The target is a bacterial dinitrogenase iron-molybdenum cofactor biosynthesis domain-containing protein: MKIAIPSVLPGGLEAQVGAHFGHCDCYTLVDVEDGAVVKSEVIPSCAHEHGGCLAPVNYLADRGVTVLLAGGMGMRPLMGFLQEGVDVYYAAGIETVEKAVAAHIAGELPRFSPNHSCGGGHH

The starting binder is a nanobody: QLQLVESGGGLVQAGGSLRLSCTASGSTDLMGWFRQGPGKEREFVASIWRDDGSTYYVDSVKGRFTISRDNAKNTLYLQMNSLKSEDTAVYYCAAIEIGPGLIFRHWGKGTRVTVSS

Predicted starting complex, target first:
């Protein structure tokens, strides 16, 4: 599976998780097979391309992303990801990309739900 | 390669208690328990982080099960109280190794828990 994580520059597994899926410096893309990271890469966010991408949902889905780990998201993008077949997991309060990926591999993260988009605040 | 050895499984009457142990051959950042019941897929039970001791539980075990770890011994525990027949499963220890550019999940071989009515 291919996982996207909103990231702070420079991105990568050791980078900080970006606070919002749509207003991040970059995305870290992580390929996971059998509970192991087999590949990672960093791609620019739409914000870094001078406002070019108005639909981050399609941007990530077109790159083969099937899972998104995010701490903050509004209802509209959440529904957009689900319609594109991207599963979204709630990763609020997780500091680094590697911790978010590890938490997901461990089965800790709940699916992102409408309750999370209105501020629920936690883990 | 990291080795995980579970112990403490067995037969217990409903309402009883068991304590599972898992000894790891090295230190890991995140450890947890999964279980697989008859005819079911493997499911998350609980996890615990090495650095701050944060814990997570599946809803069905909250208030009955307690996960803990002894970092000096690289040992993970699961205290299971108020056991129900639905807790009958093979319990697997899992450990997530986080290294530079690497994340890898290790599985134990499992220990069987049978809860009789």
């Amino acid at each position: 599976m291919k996982i996207a994580i909103p990231s702070v520059l420079p991105g990568g597994l050791e980078a900080q998780v970006g606070a919002h899926f749509g207003h991040c410096d970059c995305y870290t893309l992580v390929d996971v097979e059998d509970g192991a990271v087999v590949k990672s890469e960093v791609i620019p966010s739409c914000a870094h391309e001078h406002g070019g991408c108005l639909a981050p949902v399609n941007y990530l889905a077109d790159r083969g992303v099937t899972v998104l780990l995010a701490g903050g998201m509004g209802m509209r993008p959440l529904m957009g990801f689900l319609q594109e077949g991207v599963d979204v997991y709630y990763a609020a309060g997780i500091e680094t990309v590697e911790k978010a990926v590890a938490a997901h591999i461990a089965g800790e993260l709940p699916r992102f739900s409408p309750n999370h988009s209105c501020g629920g605040g936690h883990h | 390669q990291l080795q995980l050895v579970e112990s403490g499984g067995g037969l217990v009457q409903a309402g009883g208690s068991l304590r599972l142990s898992c000894t790891a051959s090295g230190s890991t950042d995140l450890m947890g328990w999964f279980r697989q019941g008859p005819g079911k897929e493997r499911e998350f039970v609980a996890s615990i982080w090495r650095d701050d001791g944060s814990t997570y539980y599946v809803d069905s075990v909250k208030g009955r099960f307690t996960i803990s770890r002894d970092n000096a011994k690289n040992t993970l525990y699961l205290q299971m109280n108020s056991l129900k027949s639905e807790d009958t499963a093979v319990y697997y220890c899992a450990a997530i190794e986080i290294g530079p550019g690497l994340i890898f999940r290790h599985w134990g071989k499992g220990t069987r828990v049978t809860v009789s009515s």

Residues are numbered sequentially along each chain, not by an antibody scheme. None of these binders has been made or tested, so structures and outcomes alike are computed.

The site centres on a target helix spanning Glu98 to Ala106, where small, nonpolar alanines lie among charged residues. The binder covers the helix with Leu30, Phe34, Trp49, Ile96 and Ile98, and its Asp51 forms a salt bridge with target Lys99. Just past the helix, target Glu108 accepts hydrogen bonds from binder Ser47 and Trp49. Binder Ile103 to Arg105 run alongside a second target segment, Gly35 to Val37.

There is reason to expect that mutating binder Leu30 to Tyr and Ile98 to Arg makes binding much weaker than at the start. Leu30 rests against target Ala102, Ala106 and Glu108, and Ile98 against Glu98 and Ala102. The variant has no reliable modelled pose. Arginine could in principle pair with Glu98, but two larger, more polar side chains may fit poorly over the alanines.

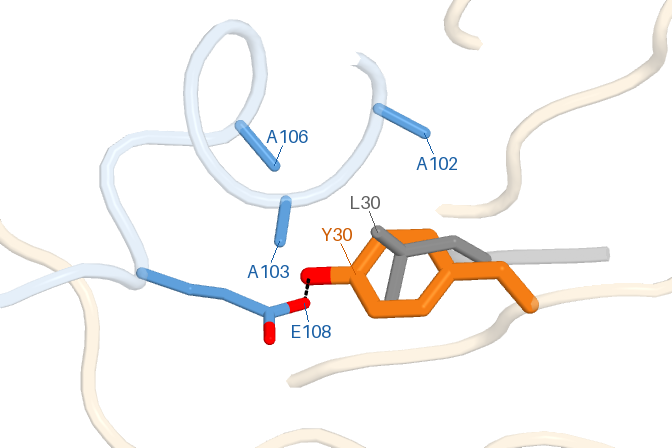
Leu30 to Tyr, with the old side chain gray, the new one orange, and target Ala102, Ala103, Ala106 and Glu108 blue. The close-ups each come from a single predicted structure, whose polar contacts are dashed; some don't hold up in repeat predictions, and the text doesn't count them.

After Leu30 to Ile and Phe104 to Asp, the binder is predicted to show a large loss in affinity relative to the start. Isoleucine keeps position 30 hydrophobic, whereas aspartate replaces a ring lying on target Ala36 with a negative charge. Burying that charge could be costly, though the new contacts cannot be established.

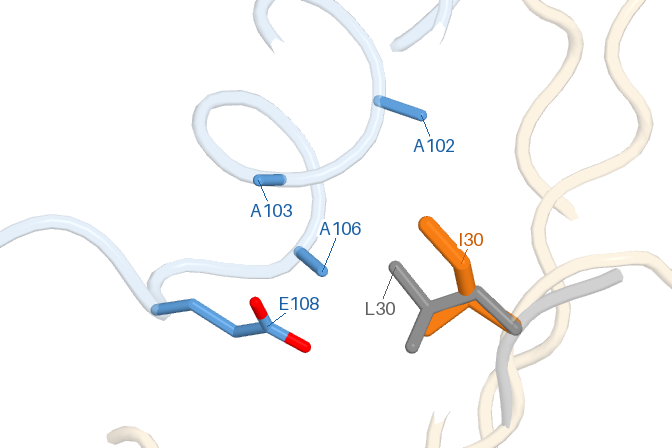
Leu30 to Ile beside target Ala102, Ala106 and Glu108.

Leu30 to Ile with Tyr56 to Phe is likely an improvement in predicted binding. Ile30 stays on target Ala102 and Ala106 but no longer touches Glu108, while Phe56 meets Glu108 as the tyrosine did. These contacts do not clearly explain the gain. Since Ile30 is tolerated here, Asp104 becomes the likelier cause of the previous loss. Both mutations carry forward in the best design so far.

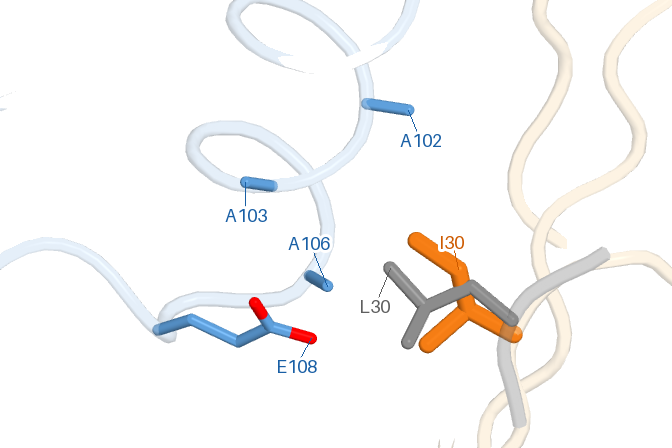
Leu30 to Ile with target Ala102, Ala103, Ala106 and Glu108.

The computed verdict on Trp49 to Tyr and Phe104 to Ile is sharply reduced binding. Trp49 spans target Lys99, Ala103 and Glu108, donating a hydrogen bond to the last. Tyrosine can donate one too, but from a different position on a smaller ring. Either that mismatch or losing the flat ring on target Ala36 could explain why no convincing complex emerges.

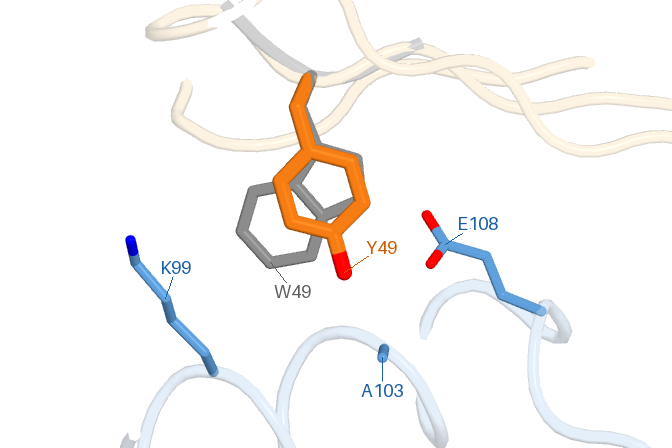
Trp49 to Tyr near target Lys99, Ala103 and Glu108.

The variant with Ile98 to Pro, Leu102 to Ile and Ile103 to Leu is predicted to engage the target far less strongly than the best design so far. Binder Leu102 only grazes target Leu13, but Ile103 nestles among Val37, Glu98, Val101 and Ala102 and shares a backbone hydrogen bond with Val37. Leucine branches differently, and proline restricts the backbone, so either might unseat this loop.

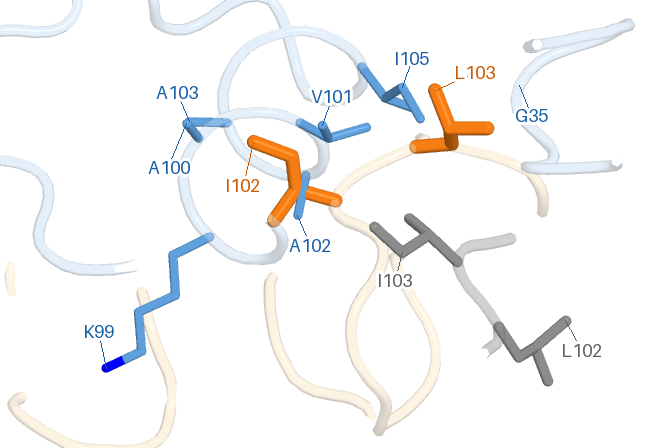
Ile103 to Leu and Leu102 to Ile near target Gly35, Val101, Ala102 and Ile105.

Ser47 to Met and Ile103 to Tyr can be expected to weaken binding greatly. Methionine lacks the hydroxyl through which Ser47 bonds to target Glu108, and tyrosine brings a large ring into the space beside target Val37 and Val101. Without a dependable pose, a lost bond and crowding both remain possible causes.

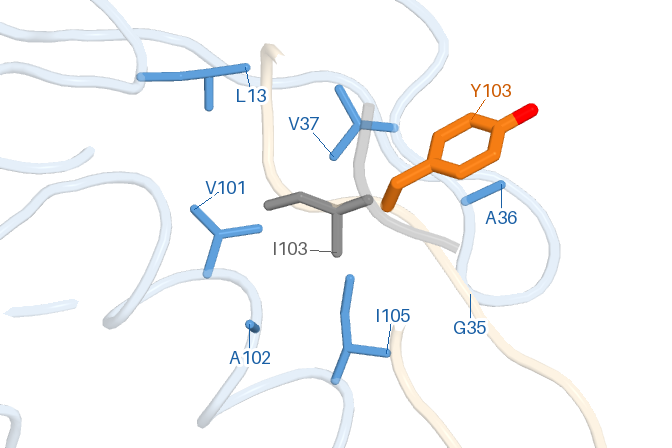
Ile103 to Tyr among target Val37, Val101 and Ala102.

After Ile96 to Val, Gly99 to Ser and Phe104 to Tyr, the binder shows a predicted gain in affinity over the best design so far. The smaller Val96 still reaches target Ala102, Ile105 and Ala106, and Tyr104 keeps a ring on Ala36. Binder Gly99 brushes target Glu98, whereas Ser99 has no consistent partner. Binder Ser47 loses its packing against Glu108 but retains the hydrogen bond. The contacts leave the gain unexplained, and no single mutation can take the credit. All three carry forward alongside Ile30 and Phe56.

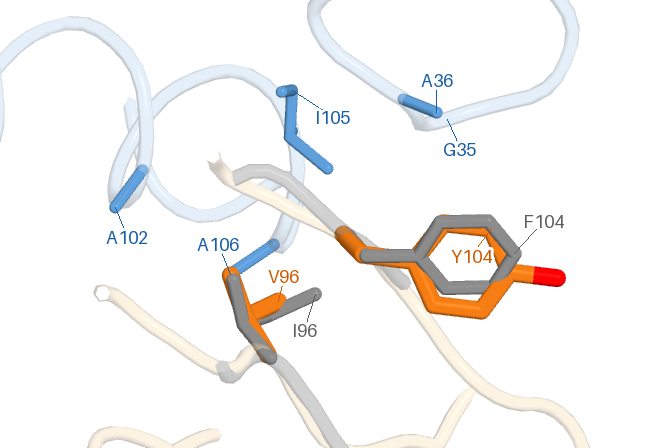
Ile96 to Val and Phe104 to Tyr with target Ala36, Ala102, Ile105 and Ala106.

Trp49 to Tyr with Val96 to Leu is likely a major setback for predicted binding. The tryptophan's bond to target Glu108 is again at stake, and leucine changes the shape presented to Ala102, Ile105 and Ala106. Tyr49 has now fared badly with two different partners, which implicates it without isolating it.

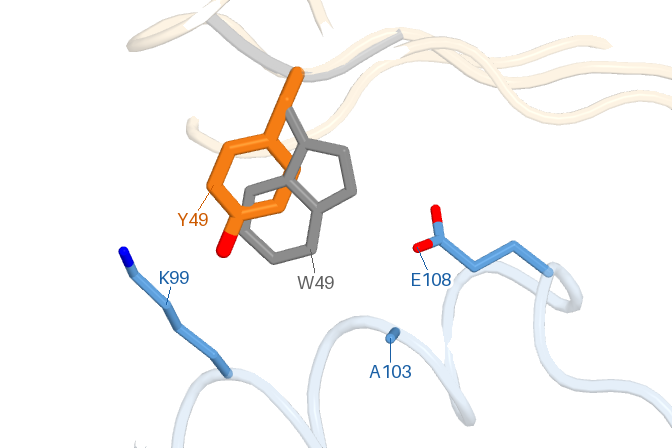
Trp49 to Tyr beside target Lys99, Ala103 and Glu108.

For Tyr104 to His and Arg105 to Gly, the modelled verdict is greatly reduced binding. Arg105 pairs its backbone with target Gly35, lies against Gly35 and Ile105, and hydrogen bonds to the Ile105 backbone. Glycine removes the side chain and adds flexibility, while histidine offers target Ala36 a smaller, more polar ring. Together they may loosen this edge of the interface.

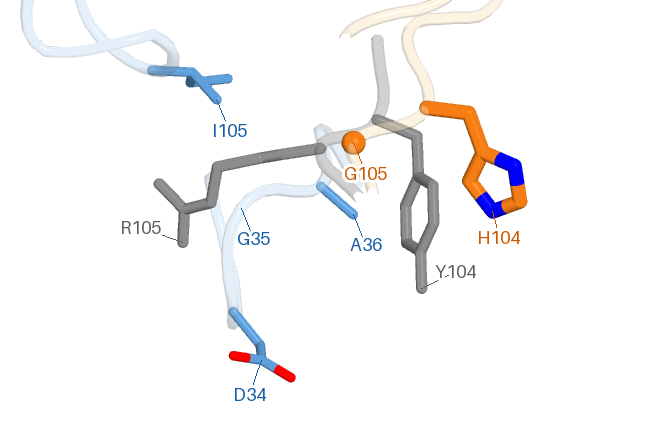
Arg105 to Gly and Tyr104 to His near target Gly35, Ala36 and Ile105.

The design combining Ile30 to Ala, Phe56 to Tyr and Arg105 to Leu is predicted to hold the target much less tightly than the best design so far. Tyr56 merely restores the starting residue beside target Glu108. Suspicion therefore falls more on alanine, which can cover less of target Ala102 and Ala106, and on leucine, whose side chain cannot hydrogen bond.

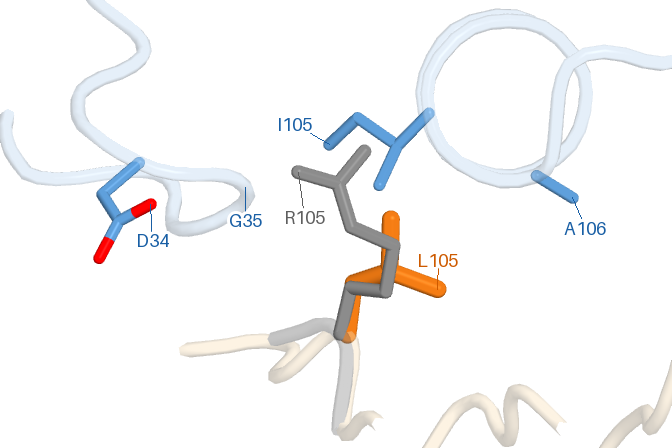
Arg105 to Leu beside target Asp34, Gly35, Ile105 and Ala106.

There is reason to expect much weaker binding from Ile30 to Val, Phe56 to His and Arg105 to Gly. Valine trims a side chain covering the helix alanines, histidine alters the ring beside target Glu108, and glycine gives up the reach toward target Ile105. The binder cannot be placed confidently, and the effects cannot be separated.

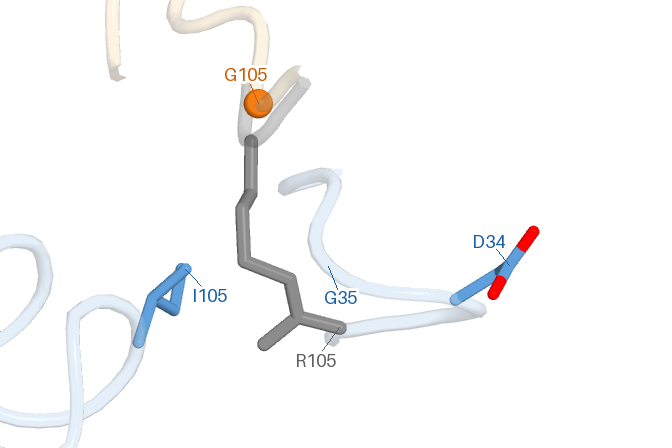
Arg105 to Gly with target Asp34, Gly35 and Ile105.

After Ile30 to Met and Ile103 to Phe, computed affinity falls far below that of the best design so far. Both isoleucines touch target Ala102, and Ile103 also meets Val37 and Val101. The replacements are hydrophobic too, which suggests that shape matters at one or both positions.

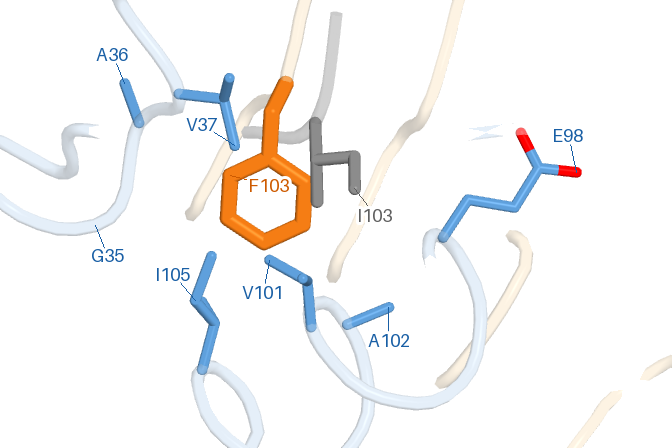
Ile103 to Phe among target Val37, Glu98, Val101 and Ala102.

Ile103 to Thr with Arg105 to His is predicted to be a severe setback. Threonine keeps isoleucine's branching but brings a hydroxyl toward target Val37 and Val101, and histidine lacks arginine's reach. Both positions make backbone bonds to the target, which may depend on the side chains holding them in place.

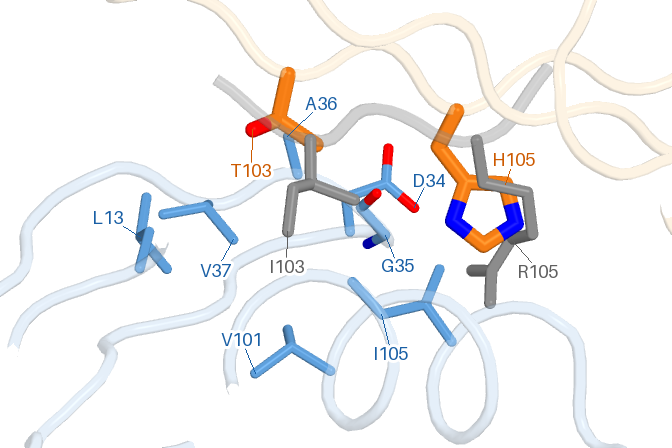
Ile103 to Thr and Arg105 to His near target Gly35, Val37, Val101 and Ile105.

The predicted verdict on Phe56 to His, Val96 to Leu and Arg105 to Asn is much poorer binding. The original residues touch target Glu108, the helix and Gly35, so several parts of the interface change at once. Asparagine is polar but may be too short to replace arginine. His56 and Leu96 each appear in earlier losses and could also contribute.

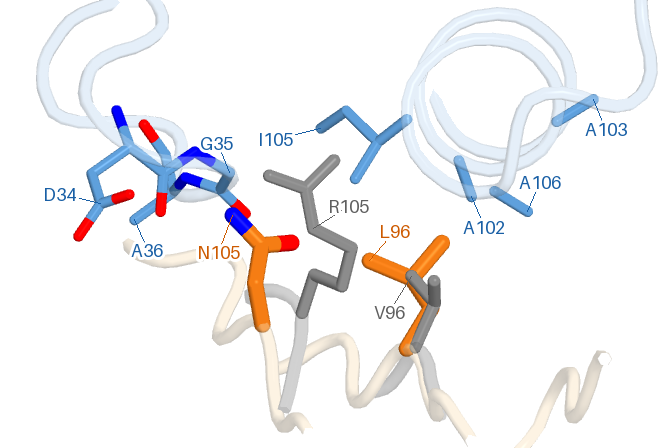
Arg105 to Asn and Val96 to Leu with target Gly35, Ala102, Ile105 and Ala106.

The variant with Phe56 to Tyr and Arg105 to Leu is modelled to engage the target far more weakly than the best design so far. This pair finds no credible pose even with Ile30 intact, so the earlier Ala30 is not needed for the loss. Because the starting complex accommodates Tyr56, disrupting arginine's contacts with target Gly35 and Ile105 is the likelier cause.

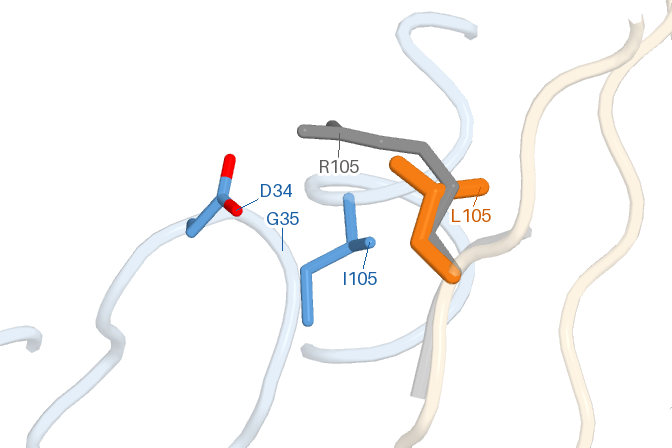
Arg105 to Leu near target Asp34, Gly35 and Ile105.

Phe56 to Glu and Tyr104 to Val are expected to make binding much weaker. Glutamate puts a negative charge where a ring rests on target Glu108, inviting repulsion. Valine removes the ring over target Ala36, which may add to the damage.

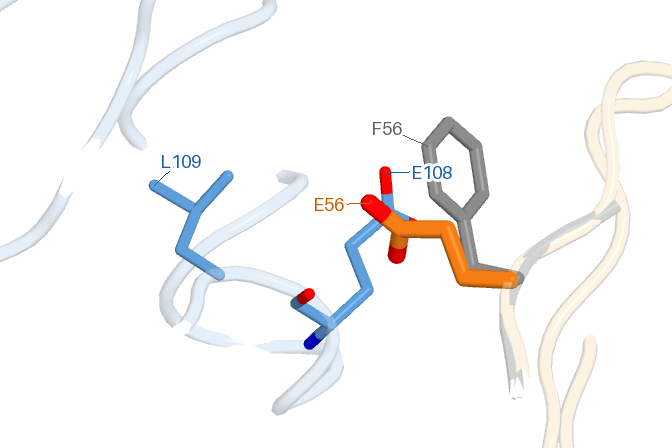
Phe56 to Glu beside target Glu108 and Leu109.

After Ile98 to Arg, Gly101 to Tyr and Ile103 to Val, the binder shows a steep predicted loss in affinity against the best design so far. Arginine brings charge near target Ala102, tyrosine adds bulk where glycine just skims target Leu13, and valine shortens the side chain between target Val37 and the helix. With no trustworthy pose, any of these could be responsible.

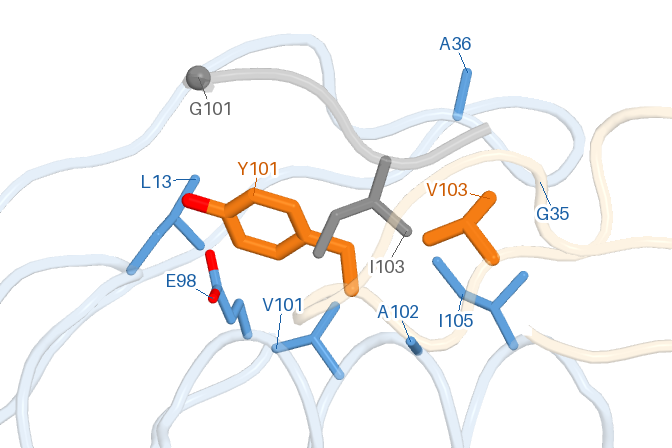
Ile103 to Val and Gly101 to Tyr near target Leu13, Glu98, Val101 and Ala102.

The best design overall carries Leu30 to Ile, Tyr56 to Phe, Ile96 to Val, Gly99 to Ser and Phe104 to Tyr. It is predicted to bind far better than the start, with moderate confidence in the modelled interface.

Its sequence is: QLQLVESGGGLVQAGGSLRLSCTASGSTDIMGWFRQGPGKEREFVASIWRDDGSTFYVDSVKGRFTISRDNAKNTLYLQMNSLKSEDTAVYYCAAVEISPGLIYRHWGKGTRVTVSS

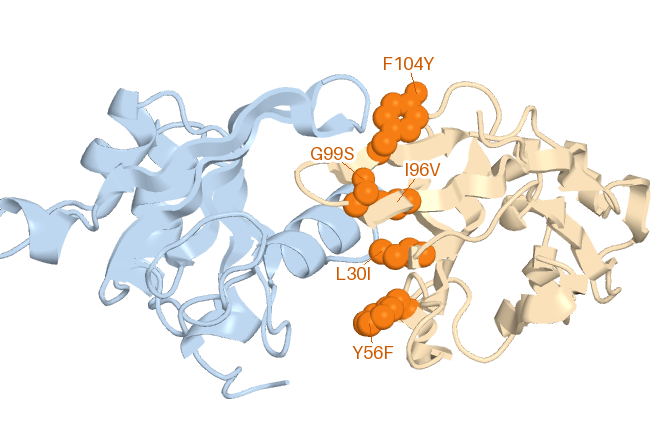
The final complex, with the target pale blue, the binder pale orange and the mutated side chains as orange spheres.

Against this target, the predictions favor hydrophobic cover for the helix from binder Ile30, Phe34, Val96 and Ile98, with Ile103 fitted between the helix and target Val37. Around target Glu108 they favor hydrogen bond donors at binder Ser47 and Trp49 and uncharged rings at Phe44 and Phe56, while binder Asp51 pairs with target Lys99. Along target Gly35 and Ala36 they favor phenylalanine or tyrosine at binder position 104 and arginine at 105. Binder positions 34, 44 and 51 are never varied, so their roles rest on contacts alone.

The predictions discourage acidic residues at binder positions 56 and 104, and replacing Trp49, Ile98, Ile103 or Arg105. Because mutations always come in groups, these preferences are inferences. Both gains come from modest changes that preserve the hydrogen bonds and aromatic contacts, although even similar side chains can accompany large predicted losses.